The target is REDY-like protein HapK, a bacterial protein, and the binder is a nanobody.

Target sequence: MRIVVLFNLKPGVDPEAYEAWARGTDIPGVNALASVHRFTVHKATGLFGTDAPSPYQYVEIIDLPAMDAFVADISNPEFQKVAAAFGEFADNPQFILTEDL

Starting binder sequence: EVQLVESGGGLVQPGGSLRLSCAASGRTSNIFYAGWYRQAPGKGRELVAGIESSGRPDGYADSVKGRFTISRDNAKNTLYLQMNSLRPEDTAVYYCAFVDLTFDSGGLDVTYYWGQGTLVTVSS

The two are predicted to dock like this:
Amino acid sequence: MRIVVLFNLKPGVDPEAYEAWARGTDIPGVNALASVHRFTVHKATGLFGTDAPSPYQYVEIIDLPAMDAFVADISNPEFQKVAAAFGEFADNPQFILTEDL
Amino acid sequence: EVQLVESGGGLVQPGGSLRLSCAASGRTSNIFYAGWYRQAPGKGRELVAGIESSGRPDGYADSVKGRFTISRDNAKNTLYLQMNSLRPEDTAVYYCAFVDLTFDSGGLDVTYYWGQGTLVTVSS
């Protein structure tokens, strides 16, 4: 399964502070989980073919070969600290469950 | 908020078959993961088979691959485990579980919903 996370930063959050935390903590921490094949975080740079901004500032993609193993890993208190910190940056993030066609 | 009721357990001869059912009620939409677990006497609970919300099997324990098949009927909110070629070592209490993930200001929350279990005994 692949989880797609769409979000904007909370009002007043410095994007550089979030991005520094994402590079230093979130990306390494999530990729270190045995259950995660790959975790990537993407900064939106615009909408194709228009000057309008993206409706979401950031996109995360979590590639999970086994859901059971992921549930066990995220129950770890150290990961829960990383998830709580994400909650301080992200404004109502949307976790979208997807399957390959 | 989710209630699970297992059925279909019983006594069966080696080489026999059983089909377990898990009827779910309450809020069952947007459940991240569902699965069958088993616990043999004096052992810990182990995953047998898992299934995604889409109905795609997530995986099988090595000891049951090729013999057991997980499926779900989302319209009936029912999870199934077809157990074929049963062996004495498959003797256990079988549990279904639904696993919900939620995100809020406190982070990521994992909630397990368990059934009461159904006993499977494989013996001559």
């Amino acid at each position: 399964m692949r989880i797609v996370v769409l979000f904007n930063l909370k009002p007043g959050v410095d994007p550089e502070a979030y991005e520094a935390w994402a590079r230093g903590t979130d990306i390494p921490g999530v990729n270190a989980l045995a259950s995660v094949h790959r975790f990537t975080v993407h900064k939106a740079t615009g909408l194709f073919g228009t000057d309008a901004p993206s409706p979401y500032q950031y996109v995360e993609i979590i590639d999970l070969p086994a859901m059971d193993a992921f549930v066990a890993d995220i129950s770890n208190p150290e990961f829960q600290k990383v998830a709580a910190a994400f909650g301080e940056f992200a404004d109502n993030p949307q976790f979208i469950l997807t399957e390959d066609l | 908020e989710v209630q699970l009721v297992e059925s279909g357990g019983g006594l069966v001869q080696p080489g026999g078959s059983l089909r377990l059912s898990c009827a779910a009620s309450g809020r069952t939409s947007n459940i991240f993961y569902a699965g069958w677990y088993r616990q043999a006497p004096g052992k810990g609970r182990e995953l047998v088979a898992g299934i995604e919300s889409s109905g795609r099997p997530d995986g099988y324990a090595d000891s049951v691959k090729g013999r057991f098949t997980i499926s779900r009927d989302n319209a009936k909110n029912t999870l199934y485990l077809q157990m074929n070629s049963l062996r004495p070592e498959d003797t256990a209490v079988y549990y279904c579980a639904f696993v919900d993930l939620t995100f809020d200001s406190g982070g990521l929350d994992v909630t397990y919903y368990w059934g009461q279990g159904t006993l499977v005994t494989v013996s001559s």

Every structure and every binding result described here is computed by a model; none has been measured at the bench.

Does F32L/P57S/F103W strengthen or weaken the complex with the target?

It weakens it, by a wide margin, in the model's prediction, so the start remains the best design so far. F32 (CDR1) lies against the target's I3, M67, F70, V71 and L97, and F103 (CDR3) against its F86, G87, P93 and F95; P57 (CDR2) has no steady contact. The mutant gets no trustworthy placement on the target, so its new contacts can't be read, nor can the blame be divided among the three mutations.

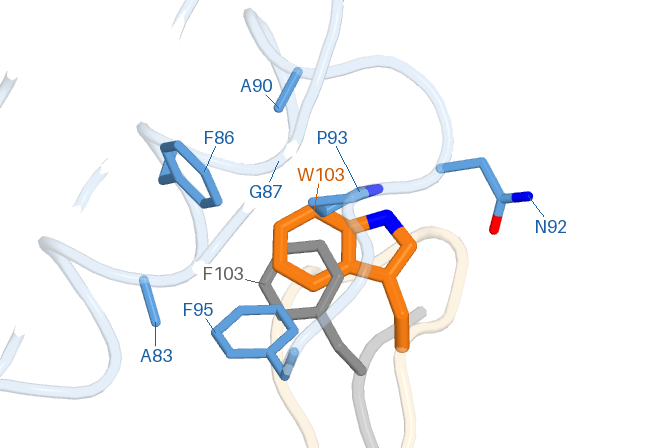
F103W in close-up, with the old side chain gray, the new one orange, and the target's A83, F86, G87, A90, N92, P93 and F95 blue. Only one of the repeated predictions is pictured each time, with dashes for its possible hydrogen bonds; some don't hold up in repeat predictions, and the text doesn't count them.

Would you please tell me where the E52M mutant stands relative to the best design so far in binding the target?

Ahead of it, by prediction, and M52 is carried forward. In CDR2, E52 touches only the target's M1; M52 keeps that contact and adds M67. An uncharged, apolar side chain probably suits these two methionines better than a charged one. Elsewhere R56 now reaches E99 and L108 reaches A83, while F32 loses I3 and F70 and V99 loses V71.

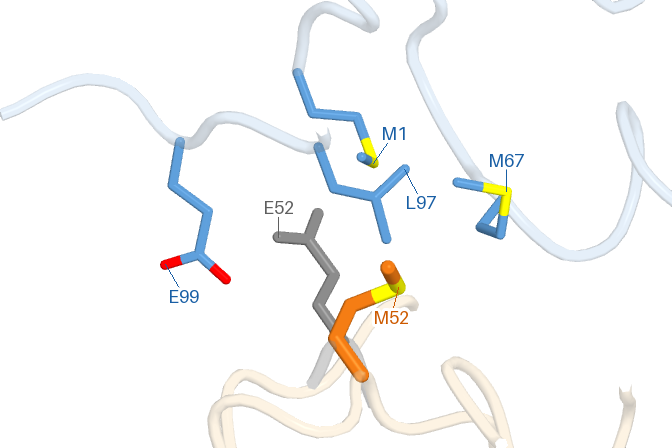
E52M in close-up, with the target's M1, M67, L97 and E99.

I'd be much obliged if you could tell me whether F32L/R56V/L108V improves the affinity of this binder for the target.

No, predicted affinity drops, and the mutant is set aside. L32 keeps the target's M67 and L97 but loses V71. In CDR2, R56 forms a salt bridge with E99, which V56 can only graze. In CDR3, V108 keeps A83 and its backbone hydrogen bond to Q80 but gives up I74. S54 also loses its hydrogen bond to E99, though Y33 gains one to D68. The likeliest common thread is that smaller or uncharged side chains leave contacts unfilled, but the three shares can't be separated.

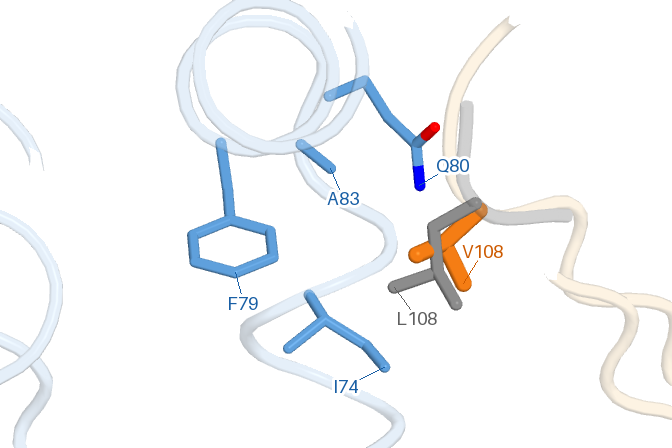
L108V in close-up, with the target's I74, F79, Q80 and A83.

Is Y33I/F103M/G106I expected to be affinity-enhancing or affinity-reducing?

It is expected to be strongly reducing, and nothing is carried forward. Y33 (CDR1) rests on the target's M67 and D68, F103 covers F86, G87, P93 and F95, and G106 (CDR3) only brushes A84. Both aromatic rings are removed at once, which may matter, but the model finds no reliable pose for the mutant and the mutations can't be told apart.

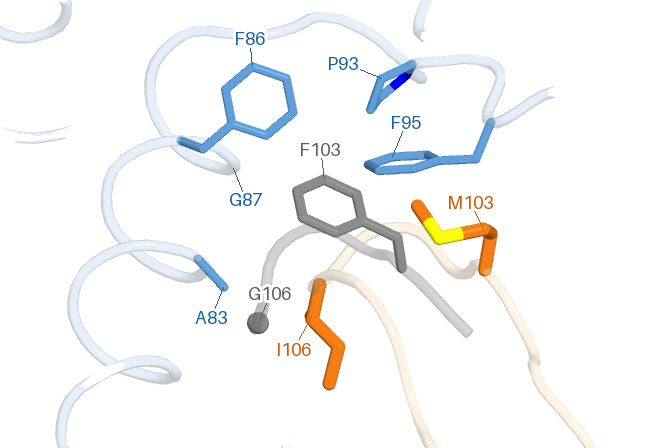
F103M and G106I in close-up, with the target's A83, F86, G87, P93 and F95.

Would the R56S/D58T/F103W mutant bind the target better or worse than the best design so far?

Much worse, the model predicts, so the best design so far stands. Two CDR2 residues change: R56, which pairs its charge with the target's E99, and D58, which lies on A66 and M67 while its side chain hydrogen-bonds to the backbone of M67 and D68. F103W alters the CDR3 aromatic. With no dependable pose, the contacts can't show which mutation does the harm; losing two charged side chains is one plausible reason.

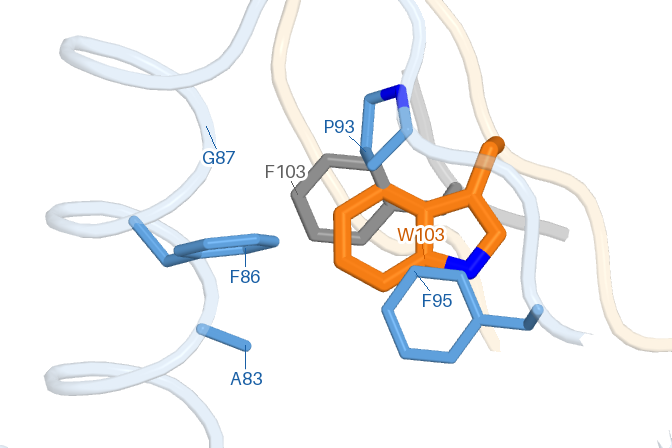
F103W in close-up, with the target's A83, F86, G87, P93 and F95.

Does S105D strengthen or weaken the complex with the target?

It does neither, by prediction, and S105 stays for now. This CDR3 serine barely meets the target's E88. D105 instead forms a salt bridge with K10, as opposite charges can, and F103 gains A83. Why these additions bring no visible benefit isn't clear from the contacts.

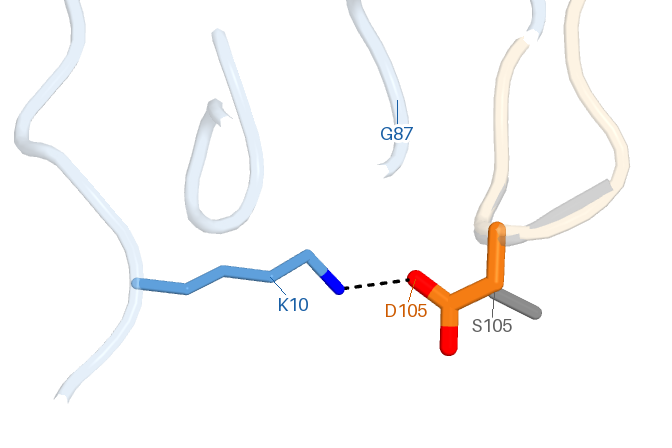
S105D in close-up, with the target's K10 and G87.

Where, please, does the F103D mutant stand relative to the best design so far in binding the target?

Behind it, in the prediction, and F103 is kept. The phenylalanine covers the target's F86, G87, P93 and F95; D103 holds none of them steadily, and L108 picking up F95 doesn't make up for it. A small charged side chain is probably a poor partner for such a largely apolar patch. Here the mutation stands alone, so the loss belongs to it.

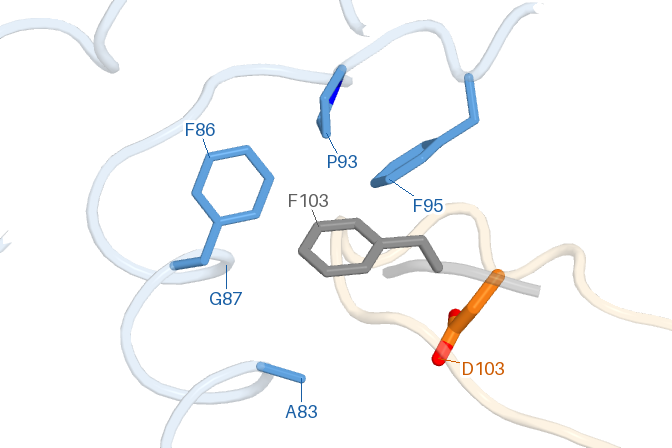
F103D in close-up, with the target's A83, F86, G87, P93 and F95.

Could you kindly tell me whether D58I improves the affinity of this binder for the target?

No, predicted affinity drops sharply, and D58 remains. Its side chain hydrogen-bonds to the backbone of the target's M67 and D68, and it also touches A66. Isoleucine's side chain can't hydrogen-bond, which likely explains much of the damage, although the mutant has no credible pose in which to check.

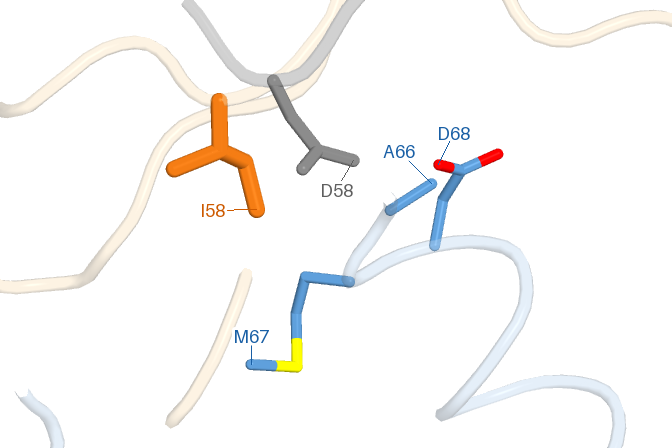
D58I in close-up, with the target's A66, M67 and D68.

Is F32L/D58T/V110I expected to be affinity-enhancing or affinity-reducing?

Heavily reducing, on the model's expectation, and all three mutations are dropped. F32 touches the target's M67, V71 and L97, D58 holds the M67 and D68 backbone, and V110 (CDR3) sits on I74. The mutant's placement is too uncertain to read. Disturbing D58 may be part of the trouble, but threonine there is not tested alone.

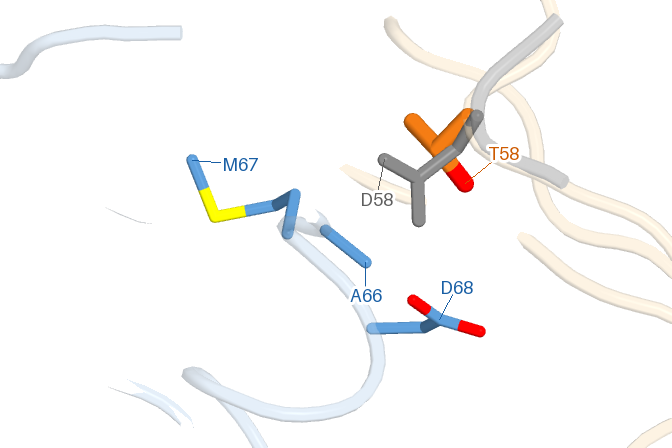
D58T in close-up, with the target's A66, M67 and D68.

Would the Y33Q mutant bind the target better or worse than the best design so far?

Far worse, it is predicted, so Y33 stays. The tyrosine lies on the target's M67 and beside its D68. Glutamine is polar but has no aromatic ring to set against M67, a likely reason for the loss. The model offers no firm pose for Q33.

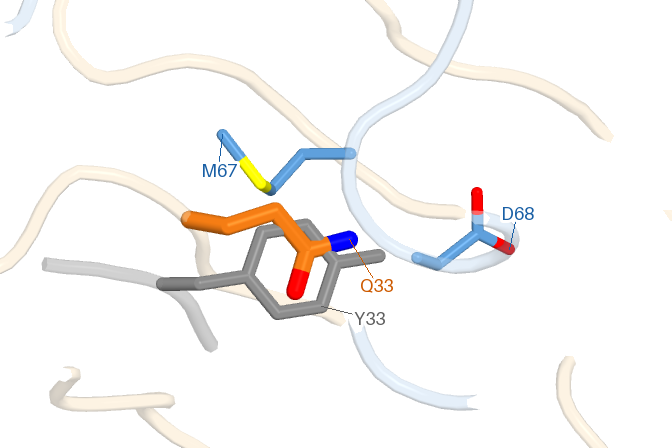
Y33Q in close-up, with the target's M67 and D68.

Does Y33M strengthen or weaken the complex with the target?

It weakens it, according to the model, and the tyrosine is retained. M33 still touches the target's M67 and D68, so the contacts at this position look unchanged; the one listed loss is L108 leaving A83. Perhaps tyrosine's pairing of an aromatic ring with a polar hydroxyl matters here, since methionine has neither.

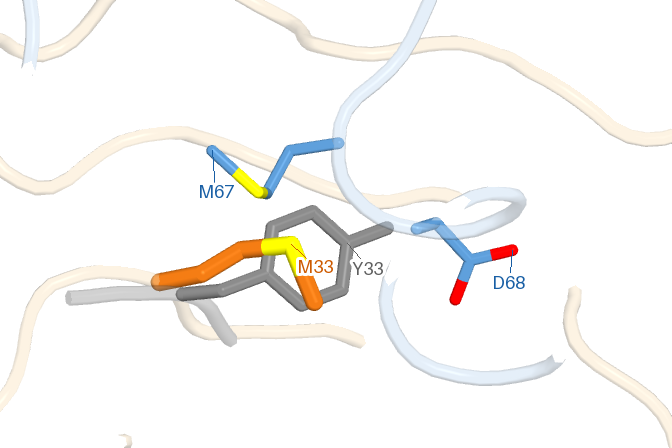
Y33M in close-up, with the target's M67 and D68.

And where does the S54K mutant stand relative to the best design so far in binding the target?

Behind it, by prediction, and S54 is kept. This CDR2 serine hydrogen-bonds to the target's E99, while K54 makes no steady contact at all. Lysine's opposite charge might seem a match for E99, but no such pairing appears in the model. The lost hydrogen bond is the simplest explanation.

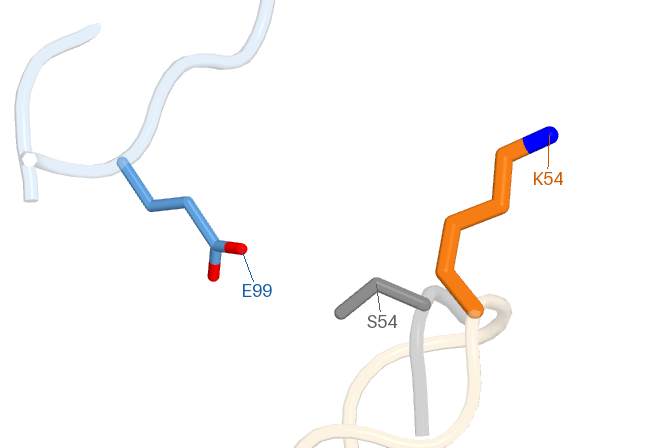
S54K in close-up, with the target's E99.

Might I ask whether Y33W improves the affinity of this binder for the target?

No, the predicted affinity drops, and Y33 holds its place. W33 still covers the target's M67 and D68, but around it Y37 (framework) loses its hydrogen bond to D68, L108 loses A83, and D58 ends up with its negative charge close to that of D68. Tryptophan's greater bulk may disturb these neighbors. It keeps an aromatic ring but lacks tyrosine's hydroxyl.

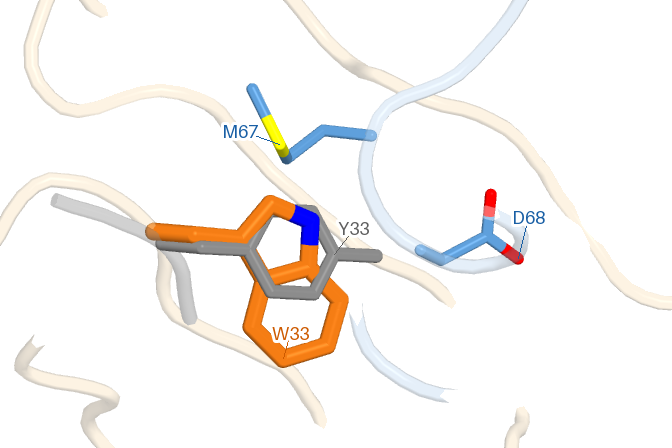
Y33W in close-up, with the target's M67 and D68.

Is F32L/Y33S/V110T expected to be affinity-enhancing or affinity-reducing?

It is expected to be severely reducing, and the best design so far is unchanged. F32 touches the target's M67, V71 and L97, Y33 its M67 and D68, and V110 its I74. All three side chains shrink or turn more polar, which probably suits this mostly apolar surface badly. The mutant has no reliable pose, and the effects can't be separated.

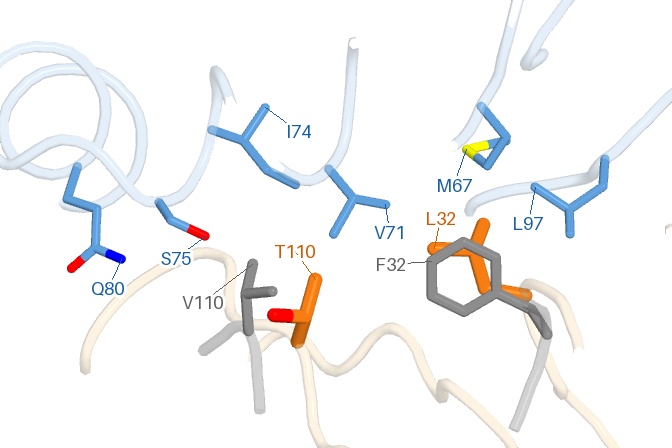
F32L and V110T in close-up, with the target's M67, V71, I74, S75, Q80 and L97.

Would the F103D/G106W/Y112L mutant bind the target better or worse than the best design so far?

Much worse, in the model's view, and none of it is kept. F103 covers the target's F86, G87, P93 and F95, G106 skims A84, and Y112 (CDR3) rests on V71. F103D is already predicted to be harmful by itself, so it likely contributes; what the other two add is unknown, as no pose can be trusted.

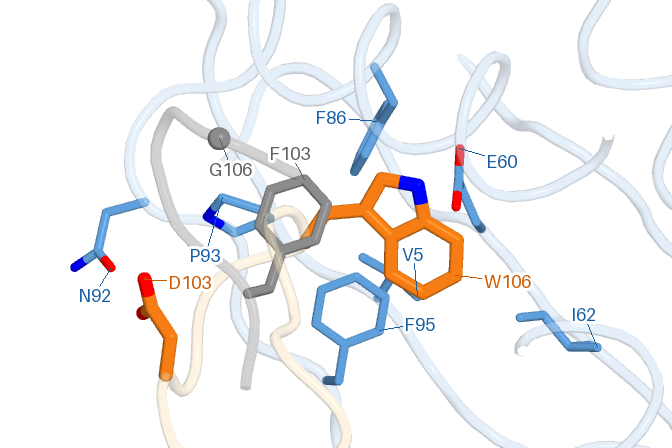
F103D and G106W, with the mutant laid onto the earlier design's pose, and the target's V5, E60, I62, F86, N92, P93 and F95.

Does L101I/G106L/Y112R strengthen or weaken the complex with the target?

Neither, the model predicts, so the best design so far is left as it is. I101 (CDR3) grazes the target's V71 and I74 where L101 grazes I74 alone. L106 loses the faint touch on A84, and R112 swaps a firm contact with V71 for light ones with D68, V71 and A72. Y33 gains a hydrogen bond to D68 and V99 gains V71, while F32 loses V71. Gains and losses may simply cancel.

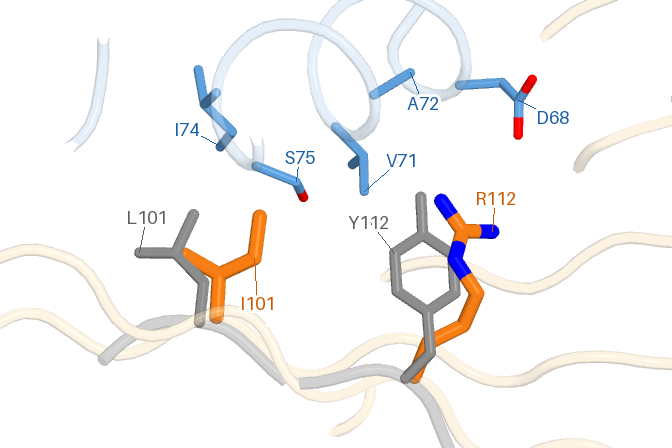
L101I and Y112R in close-up, with the target's D68, V71, A72, I74 and S75.

How does the L108F mutant stand relative to the best design so far in binding the target?

Ahead of it, by prediction, and F108 is carried forward. L108 touches the target's I74 and A83, and its backbone hydrogen-bonds to Q80. F108 keeps all of this and adds F79 and F95; F103 also gains A83. The larger aromatic side chain probably fills this apolar site more fully.

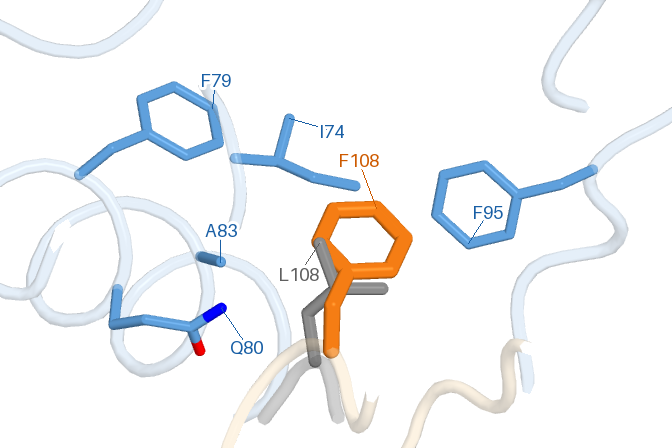
L108F in close-up, with the target's I74, F79, Q80, A83 and F95.

Would you tell me whether L101V/F103W/S105D improves the affinity of this binder for the target?

Yes, predicted affinity improves, and all three mutations are carried forward. V101 settles on the target's V71, where L101 only grazes I74. W103 keeps every contact of F103: A83, F86, G87, P93 and F95. D105 forms a salt bridge with K10, and F108 gives up A83. Apolar contact plus a charge pair is a reasonable explanation, but the credit is shared: S105D alone makes no predicted difference in an earlier background, and the other two are never tested singly.

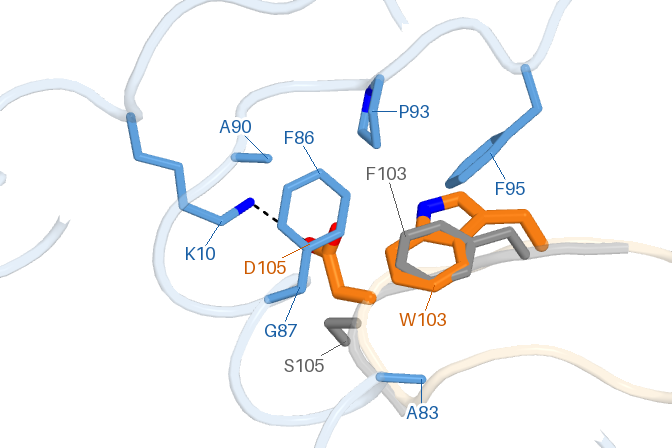
F103W and S105D in close-up, with the target's K10, A83, F86, G87, A90, P93 and F95.

Is R56G/F108Y/Y112V expected to be affinity-enhancing or affinity-reducing?

Strongly reducing, by the model's expectation, and the mutant is rejected. G56 loses the target's E99 and V112 loses V71. Y108 gives up F95, though it touches Q80 and A83 and its side chain hydrogen-bonds to the backbone of I74. Hydrogen bonds from Y37 to D68, S54 to E99 and D58 to the D68 backbone also vanish. So many lost contacts fit the result, but no single mutation can be blamed.

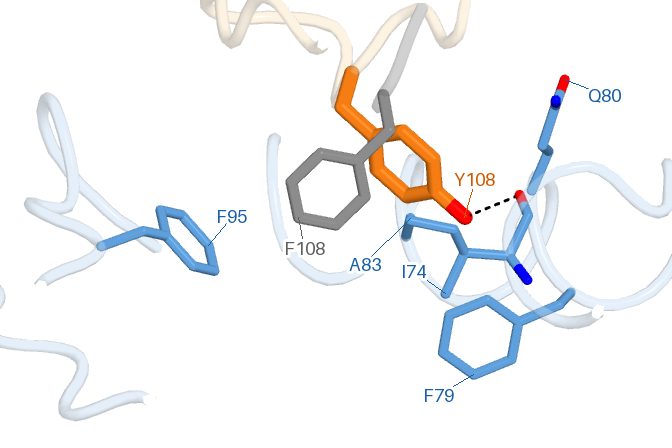
F108Y in close-up, with the target's I74, F79, Q80, A83 and F95.

Which design is the overall best, then?

The one carrying E52M, L108F and L101V/F103W/S105D, predicted to bind far better than the start.

Final binder sequence: EVQLVESGGGLVQPGGSLRLSCAASGRTSNIFYAGWYRQAPGKGRELVAGIMSSGRPDGYADSVKGRFTISRDNAKNTLYLQMNSLRPEDTAVYYCAFVDVTWDDGGFDVTYYWGQGTLVTVSS

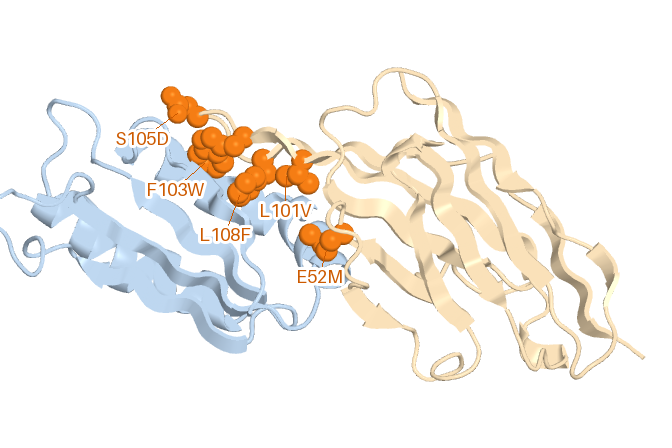
The whole final complex, with the target pale blue, the binder pale orange, and the side chains that differ from the start as orange spheres.

And what does this target want from a binder?

The predictions favor an apolar, aromatic CDR3 over the target's I74, F79, F86, P93 and F95. Phenylalanine at 108 is the clearest gain there. Position 103 wants a large aromatic: aspartate hurts on its own, while tryptophan appears in both failing and improving groups, so its own effect stays open. Aspartate at 105 can pair with K10, but is neutral alone.

Around M67 and D68, keep Y33, since every replacement tried is predicted to be worse, and D58, whose side chain holds the target's backbone; isoleucine there is very damaging. Methionine at 52 suits M1 and M67. Near E99, keep S54 rather than lysine, and preferably R56, whose replacements appear only in losing groups. F32L, likewise, is found only in losing groups, so keeping F32 is prudent but unproven. Position 112 is less clear, since arginine is tolerated within one neutral group.

Above all, avoid placing charge on the apolar patch or giving up the polar contacts at its edge.